The binder, a nanobody, covers a helical stretch near the N-terminus of a cyclic nucleotide-binding domain-containing protein from Fodinibius sp., along with neighbouring strand and loop residues.

Target sequence: METTIERVIFLQGIELFEDISSEQLAHLAGITKSFSADAGQSLFKEGDRSQSMFILINGNVHLLRDGELRKELTESVAIGVWGFFDGEERLMSATCKEESHFLVIDRIDFYDLLEDRVQLSQGLLKYFVKRIRKLTELSDAVV

Starting binder: DVQLVESGGGLVQPGGSLRLSCAASESIFSTSGMAWYRQGPGEQRELVAVIFRDGRTGYADSVKGRFTISRDNAKNMVYLLMSNLRPEDTAVYYCNRFFSEPWGQGTQVTVSS

A model of the two together, with the target as the first chain:
């Protein structure tokens, strides 16, 4: 099982957390839980309450909407991020195509951490602003 | 089956440099991020650096700024460039997928004056 220090090293590479310092990542790592799923196992279904975020370590996850495959995830990325932040229901279903391994962050634990650690919130805001700026630049370039 | 072969270790003086290499199967490279771990004498194996398929990286604090992990997807190779080596870096170094088993034989790095 991964140590907290090892989870910090791994989390540095997750795009969502790119603007979070190693010190703040240590607190985030402390609320992660290891989770493994078998091939065919469902992580969540479209319409479910968003209660956690999954960070894929290794495996293969299919994201489906209305029964149609929308995305195949084989690289280490955060899954279930949208409803995790805004409190809305799951936008898609997530099913493992093969044995897959994750770090899981519960929404309750995450928001408790944010209340105590404004620097975490600042890092996430910076990341999202950068993503919005990138999307705006691409739109302007096309236009 | 694990198809991981580490190489490039050796004896080096403090302050020196080494580049470790890891050959991995295409099936591992095409689907996984990769990592370097090390195990010092009498110690538990510890994660040193990670590299994602898209090139994003993470490092242990003890090696940040001195070690650089990289990958060559065309050759299915992962590298660890170690600079400004210290006696504390003495260990057997292993590559693998993130938090996975089994392990290869590793490559010994010894930093001694």
């Amino acid at each position: 099982m991964e140590t907290t220090i090892e989870r910090v090293i791994f989390l540095q590479g997750i795009e969502l957390f790119e603007d979070i310092s190693s010190e703040q990542l240590a607190h985030l790592a402390g609320i992660t839980k290891s989770f493994s799923a078998d091939a065919g196992q469902s992580l969540f279904k479209e319409g479910d309450r968003s209660q956690s975020m999954f960070i894929l370590i290794n495996g293969n996850v299919h994201l489906l909407r209305d029964g149609e495959l929308r995305k195949e995830l084989t690289e280490s990325v955060a899954i279930g991020v949208w409803g995790f932040f805004d409190g809305e229901e799951r936008l898609m279903s997530a099913t493992c195509k093969e044995e897959s391994h994750f770090l899981v962050i519960d929404r309750i634990d995450f928001y408790d951490l944010l209340e105590d650690r404004v620097q975490l919130s600042q890092g996430l805001l910076k990341y999202f602003v950068k993503r919005i700026r990138k999307l705006t630049e691409l739109s302007d370039a096309v236009v | 089956d694990v198809q991981l072969v580490e190489s490039g270790g050796g004896l080096v003086q403090p302050g020196g440099s080494l580049r470790l290499s890891c050959a991995a199967s295409e099936s591992i490279f095409s689907t996984s991020g990769m990592a370097w771990y090390r195990q010092g004498p009498g110690e538990q194996r510890e994660l040193v650096a990670v590299i994602f398929r898209d090139g994003r990286t993470g490092y242990a604090d003890s090696v940040k700024g001195r070690f650089t992990i990289s990958r060559d997807n065309a050759k299915n190779m992962v590298y660890l460039l170690m600079s400004n080596l210290r006696p504390e870096d003495t260990a057997v170094y292993y590559c693998n997928r993130f938090f996975s088993e089994p392990w290869g034989q590793g490559t010994q790095v010894t930093v001694s004056s």

On the target, Ile9, Phe10 and Ile57 offer nonpolar surface, bordered by Glu2, Glu6, Glu15 and Glu75. Numbering is sequential along each chain, not by antibody convention. All structures and outcomes here are computed, and none is checked by experiment. Mutated residues are always the binder's.

## Mutant 1: Phe99Ile

If the binder takes on Phe99Ile, its engagement with the target will likely be preserved. In CDR3, Phe99 lies against the target's Glu2, Glu6, Phe10 and Ile57, whereas isoleucine reaches only Met1 and Ile57. The binder's Ser100 also loses its hydrogen bond to target Asn58. The contacts do not explain this tolerance. The starting design remains the running best.

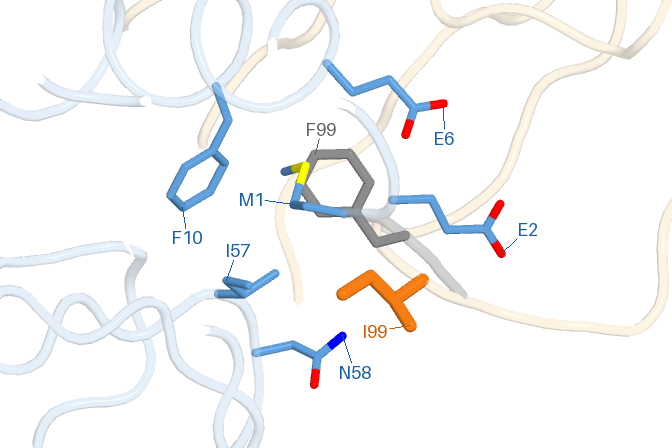
Phe99Ile near target Met1, Phe10 and Ile57, with the old side chain gray, the new one orange and target residues blue. In every panel, a dashed line is a polar contact in that particular model; the text goes by what most predictions agree on, which may be fewer bonds.

## Mutant 2: Asp54Asn

With Asp54Asn, predicted binding appears enhanced. Asp54 in CDR2 holds a negative charge near the target's Glu75. Asparagine is similar in size but neutral and makes no lasting contact, so the gain probably comes from relieved repulsion. The mutation is carried forward.

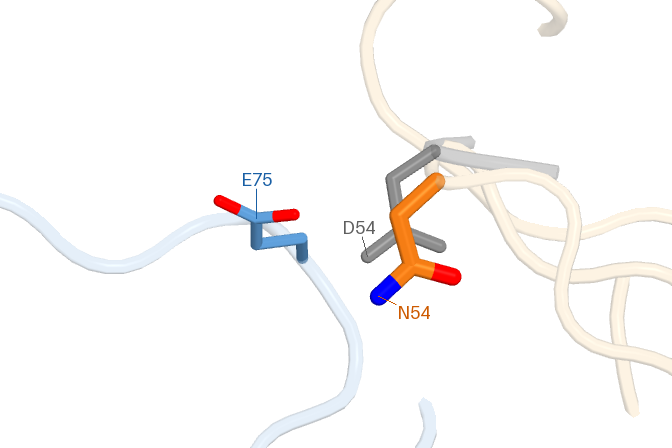
Asp54Asn beside target Glu75.

## Mutant 3: Ser32Tyr

For Ser32Tyr, the predicted affinity flag is sharply down. Ser32 in CDR1 only grazes target Asn58, and tyrosine merely brushes Asn58, Glu75 and Glu98. Meanwhile, binder Phe52 loses target Ile14, and binder Ser100 loses its bond to Asn58. The bulky ring may unsettle neighbouring loops. Serine stays.

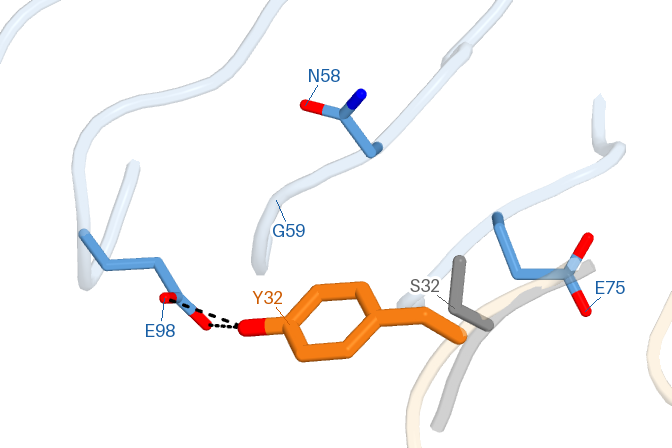
Ser32Tyr with target Asn58, Glu75 and Glu98.

## Mutant 4: Phe98Val

The Phe98Val variant is predicted to bind more tightly than the running best. Phe98 in CDR3 contacts the target's Phe10, Ile57 and Ser76, and its backbone hydrogen-bonds to Asn58. Valine keeps only Phe10, and the bond from binder Ser100 to Asn58 disappears too. A smaller side chain may seat more comfortably, though the contacts alone do not explain the gain. Val98 is kept.

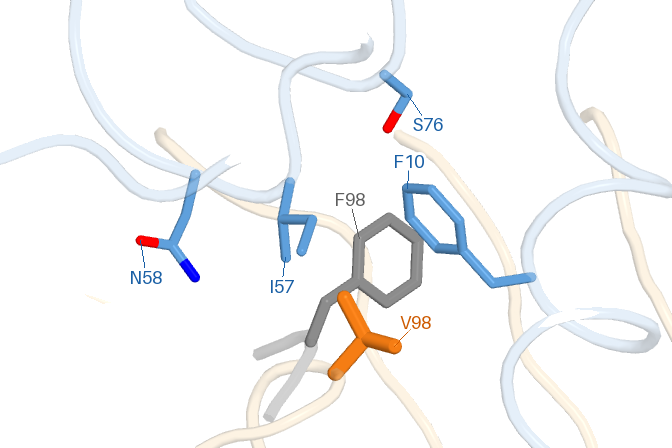
Phe98Val among target Phe10, Ile57, Asn58 and Ser76.

## Mutant 5: Phe52Glu

Relative to the running best, Phe52Glu is likely very detrimental to binding. The CDR2 ring rests on the target's Phe10, Gly13 and Ser76. Glutamate retains the last two and hydrogen-bonds to Ser76, but gives up Phe10. Trading aromatic packing for a negative charge on an acidic surface plausibly explains the loss. Phe52 stays.

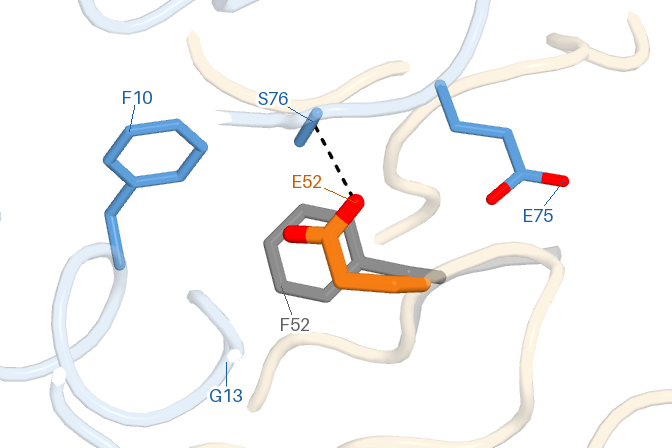
Phe52Glu with target Phe10, Gly13, Glu75 and Ser76.

## Mutant 6: Tyr59Phe

For Tyr59Phe, the computed result is parity with the running best. This CDR2 residue hydrogen-bonds to target Gln12 through its backbone, which phenylalanine does equally well. The hydroxyl seems dispensable, and the mutation is not adopted.

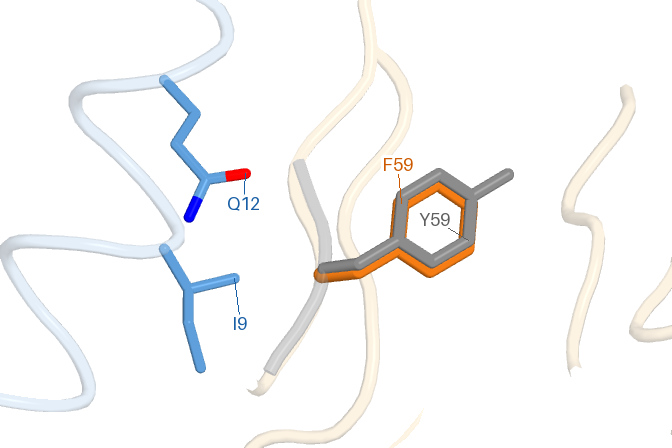
Tyr59Phe near target Ile9 and Gln12.

## Mutant 7: Val98Leu and Phe99Thr

If the binder takes on Val98Leu and Phe99Thr, its engagement will likely be impaired. Leu98 keeps target Phe10 and adds Ile57. Thr99 exchanges the ring's packing on Glu2, Glu6, Phe10 and Ile57 for a hydrogen bond to Asn58. That may be a poor trade, but the two mutations cannot be judged separately. Neither is kept.

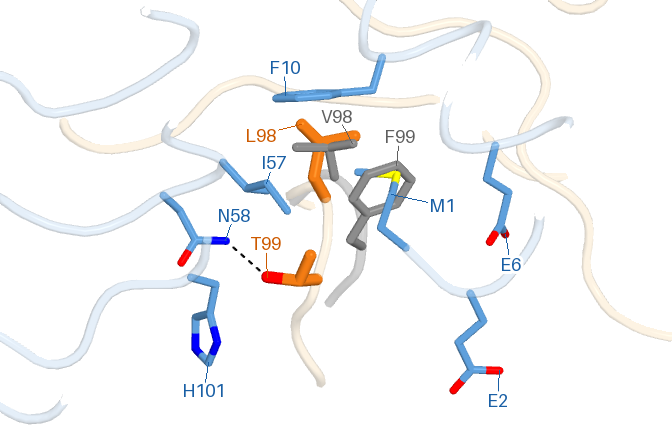
Val98Leu and Phe99Thr with target Glu6, Phe10, Ile57 and Asn58.

## Mutant 8: Gly33Val and Arg53Val

With Gly33Val and Arg53Val together, modelled binding appears enhanced. Gly33 in CDR1 has no consistent contact, while valine there reaches target Phe10. In CDR2, Val53 lies against target Glu75 as arginine did, and binder Thr31 now settles against target Thr74. Extra nonpolar cover on Phe10 is a plausible contributor, though neither mutation is tested alone. Both are carried forward.

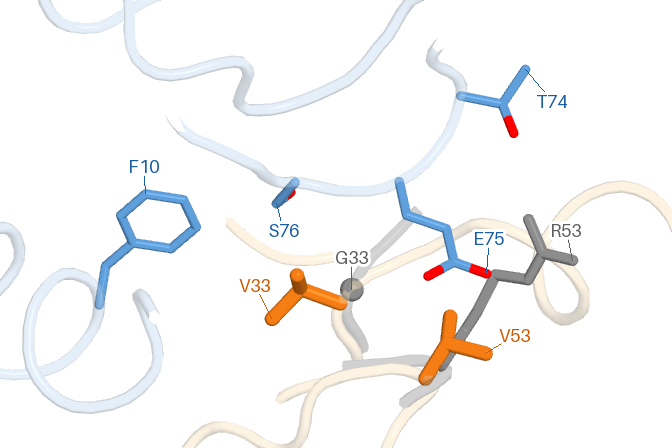
Gly33Val and Arg53Val with target Phe10, Thr74 and Glu75.

## Mutant 9: Arg97Lys

For Arg97Lys, the predicted affinity flag is flat. Both side chains are positive, and both only skim target Asn58 from CDR3, so little changes at the interface. Arg97 stays.

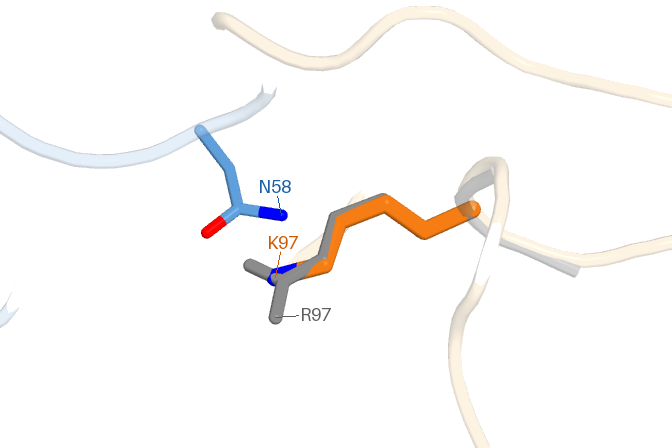
Arg97Lys beside target Asn58.

## Mutant 10: Thr57Ile

The Thr57Ile variant is expected to bind about as tightly as the running best. Either residue at this CDR2 position makes only glancing contact with the target's Gln12 and Gly13, so the added hydrophobicity apparently finds nothing to bury. Thr57 stays.

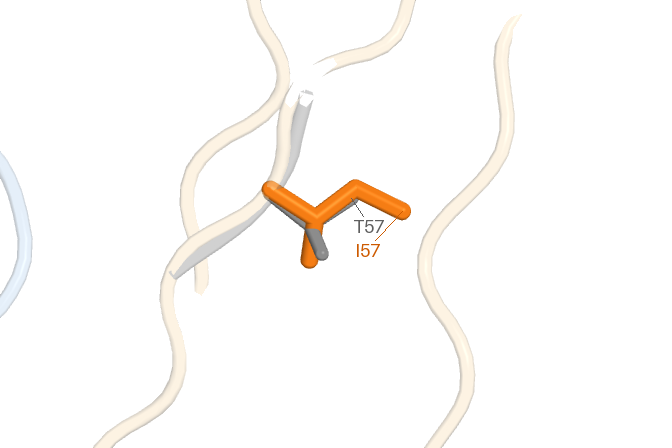
Thr57Ile, with no target residue close enough to be drawn.

## Mutant 11: Tyr59Ser

Tyr59Ser is likely neutral for binding. The backbone bond to target Gln12 survives removal of the whole ring, while the binder's framework Lys64 switches its hydrogen bond from target Ser22 to Gln12. As with phenylalanine, the main chain seems to do the work. The running best is unchanged.

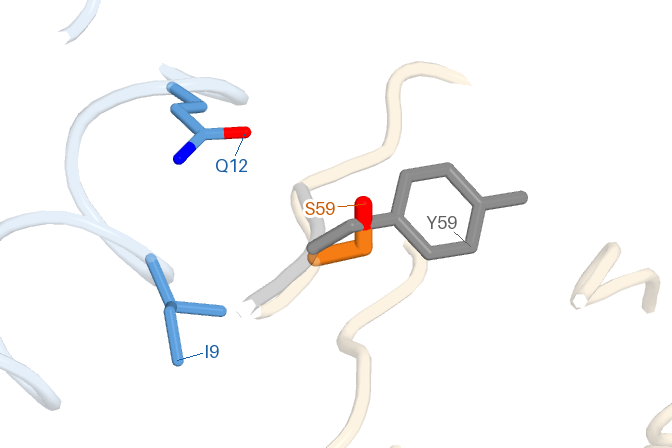
Tyr59Ser near target Ile9 and Gln12.

## Mutant 12: Arg56Gly

For Arg56Gly, the computed result is a large loss relative to the running best. Arg56 in CDR2 lies along the target's Gly13 and Glu15 and forms salt bridges with Glu15 and Glu18. Glycine leaves only a faint touch on Gly13. Losing both charge pairing and packing probably accounts for the drop, and glycine may also loosen the loop. Arg56 stays.

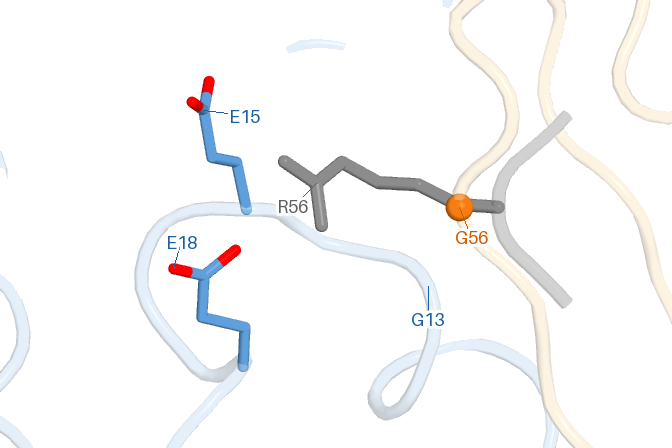
Arg56Gly with target Gly13, Glu15 and Glu18.

## Mutant 13: Thr57Ser and Gly58Asn

If the binder takes on Thr57Ser and Gly58Asn, its engagement will likely be weakened. Ser57 drops threonine's marginal contacts. Where Gly58 grazes the target's Ile9 and Gln12, asparagine presses on both and hydrogen-bonds to the Ile9 backbone. Binder Leu47 also gains a backbone bond to target Glu6. However, binder Phe52, Val53 and Arg56 lose packing on target Ile14, Glu75 and Glu15 respectively, suggesting that CDR2 shifts. The pair is not kept.

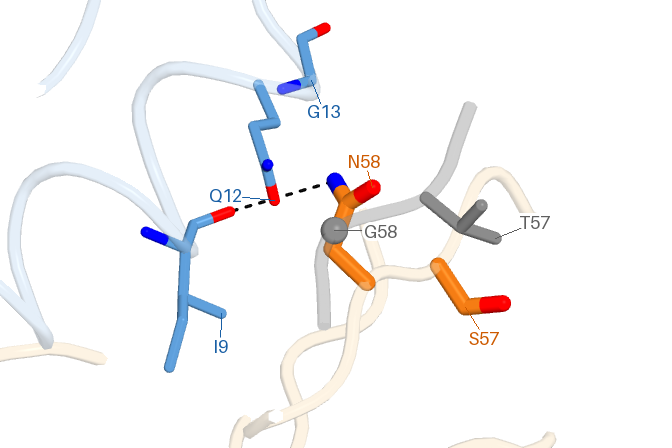
Thr57Ser and Gly58Asn with target Ile9, Gln12 and Gly13.

## Mutant 14: Phe99Ile

With Phe99Ile on the current running best, predicted binding appears diminished. Isoleucine again reaches only the target's Met1 and Ile57. This time binder Val98 also leaves Phe10 for Met1, Ile57 and a backbone bond to Asn58, so neither CDR3 residue covers Phe10. The earlier tolerance may have depended on having phenylalanine at position 98, although other positions have changed too. Phe99 stays.

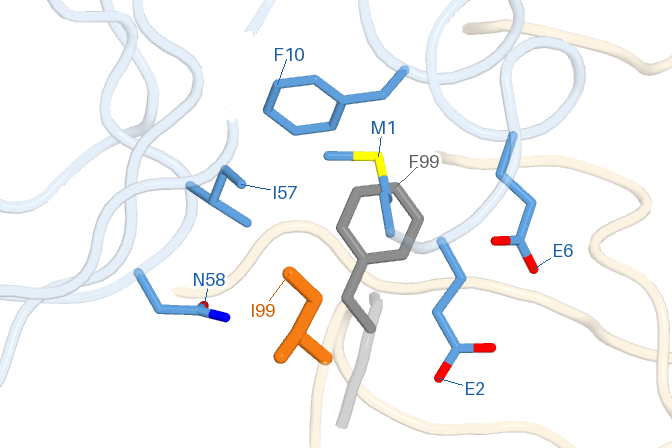
Phe99Ile with target Met1, Glu6, Phe10 and Ile57.

## Mutant 15: Val50Glu and Gly58Ser

For Val50Glu with Gly58Ser, the predicted affinity flag is steeply down. Val50 in CDR2 sits on target Ile9, and glutamate puts a charge against both Ile9 and Phe10. Ser58 packs against Ile9 and hydrogen-bonds to its backbone and to Gln12. Binder Arg56 gains a bond to the target's Gly13 backbone, and binder Phe99 reaches Arg7. Yet binder Thr31, Val33 and Phe52 lose target Thr74, Phe10 and Ile14 respectively. Burying a charge is a plausible cost, but serine may share the blame. Neither is kept.

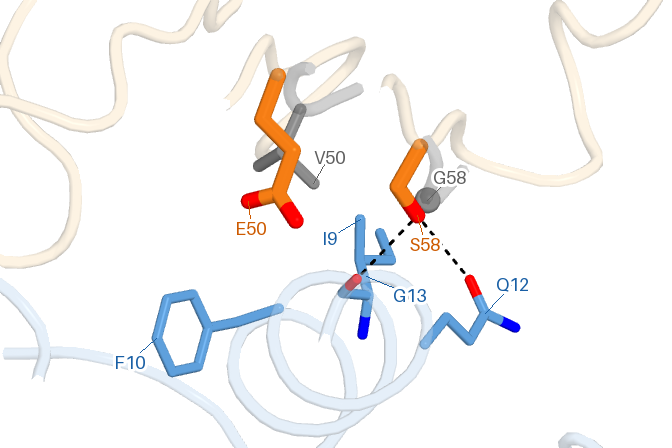
Val50Glu and Gly58Ser with target Ile9, Phe10, Gln12 and Gly13.

## What the predictions favor

The overall best is mutant 8, which carries Gly33Val, Arg53Val, Asp54Asn and Phe98Val. It is predicted to bind far better than the starting design, with a confidently modelled interface.

Final binder: DVQLVESGGGLVQPGGSLRLSCAASESIFSTSVMAWYRQGPGEQRELVAVIFVNGRTGYADSVKGRFTISRDNAKNMVYLLMSNLRPEDTAVYYCNRVFSEPWGQGTQVTVSS

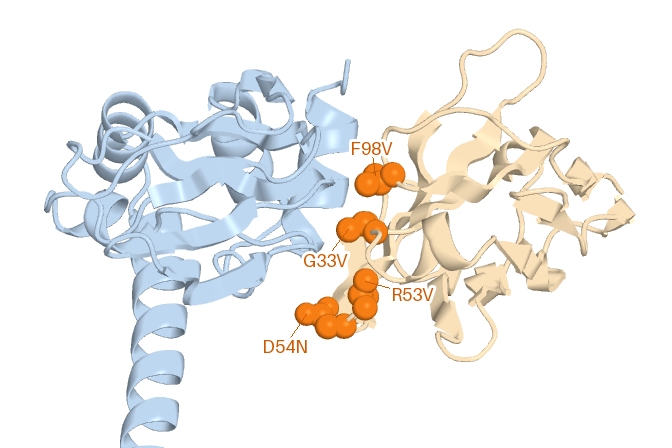
The whole final complex, with the target pale blue, the binder pale orange and side chains that differ from the start as orange spheres.

The predictions favor nonpolar cover over the target's Ile9 and Phe10. The binder's Leu47, Val50 and Ala60 meet Ile9, while Val33, Phe52, Val98 and Phe99 surround Phe10. Aromatic rings suit binder positions 52 and 99, and the smaller valine suits 98. At the acidic edge, the models prefer arginine at binder position 56, facing target Glu15 and Glu18, and a neutral residue at 54, near Glu75. Binder position 59 contributes through its backbone and tolerates different side chains, while the lone swaps at 57 and 97 change little.

The predictions disfavor acidic residues against the nonpolar patch, tyrosine's bulk at binder position 32, and removal of Arg56. Both pairs that replace the binder's Gly58 fare worse despite new hydrogen bonds, so adding polar contacts at the expense of existing packing looks unpromising on this surface.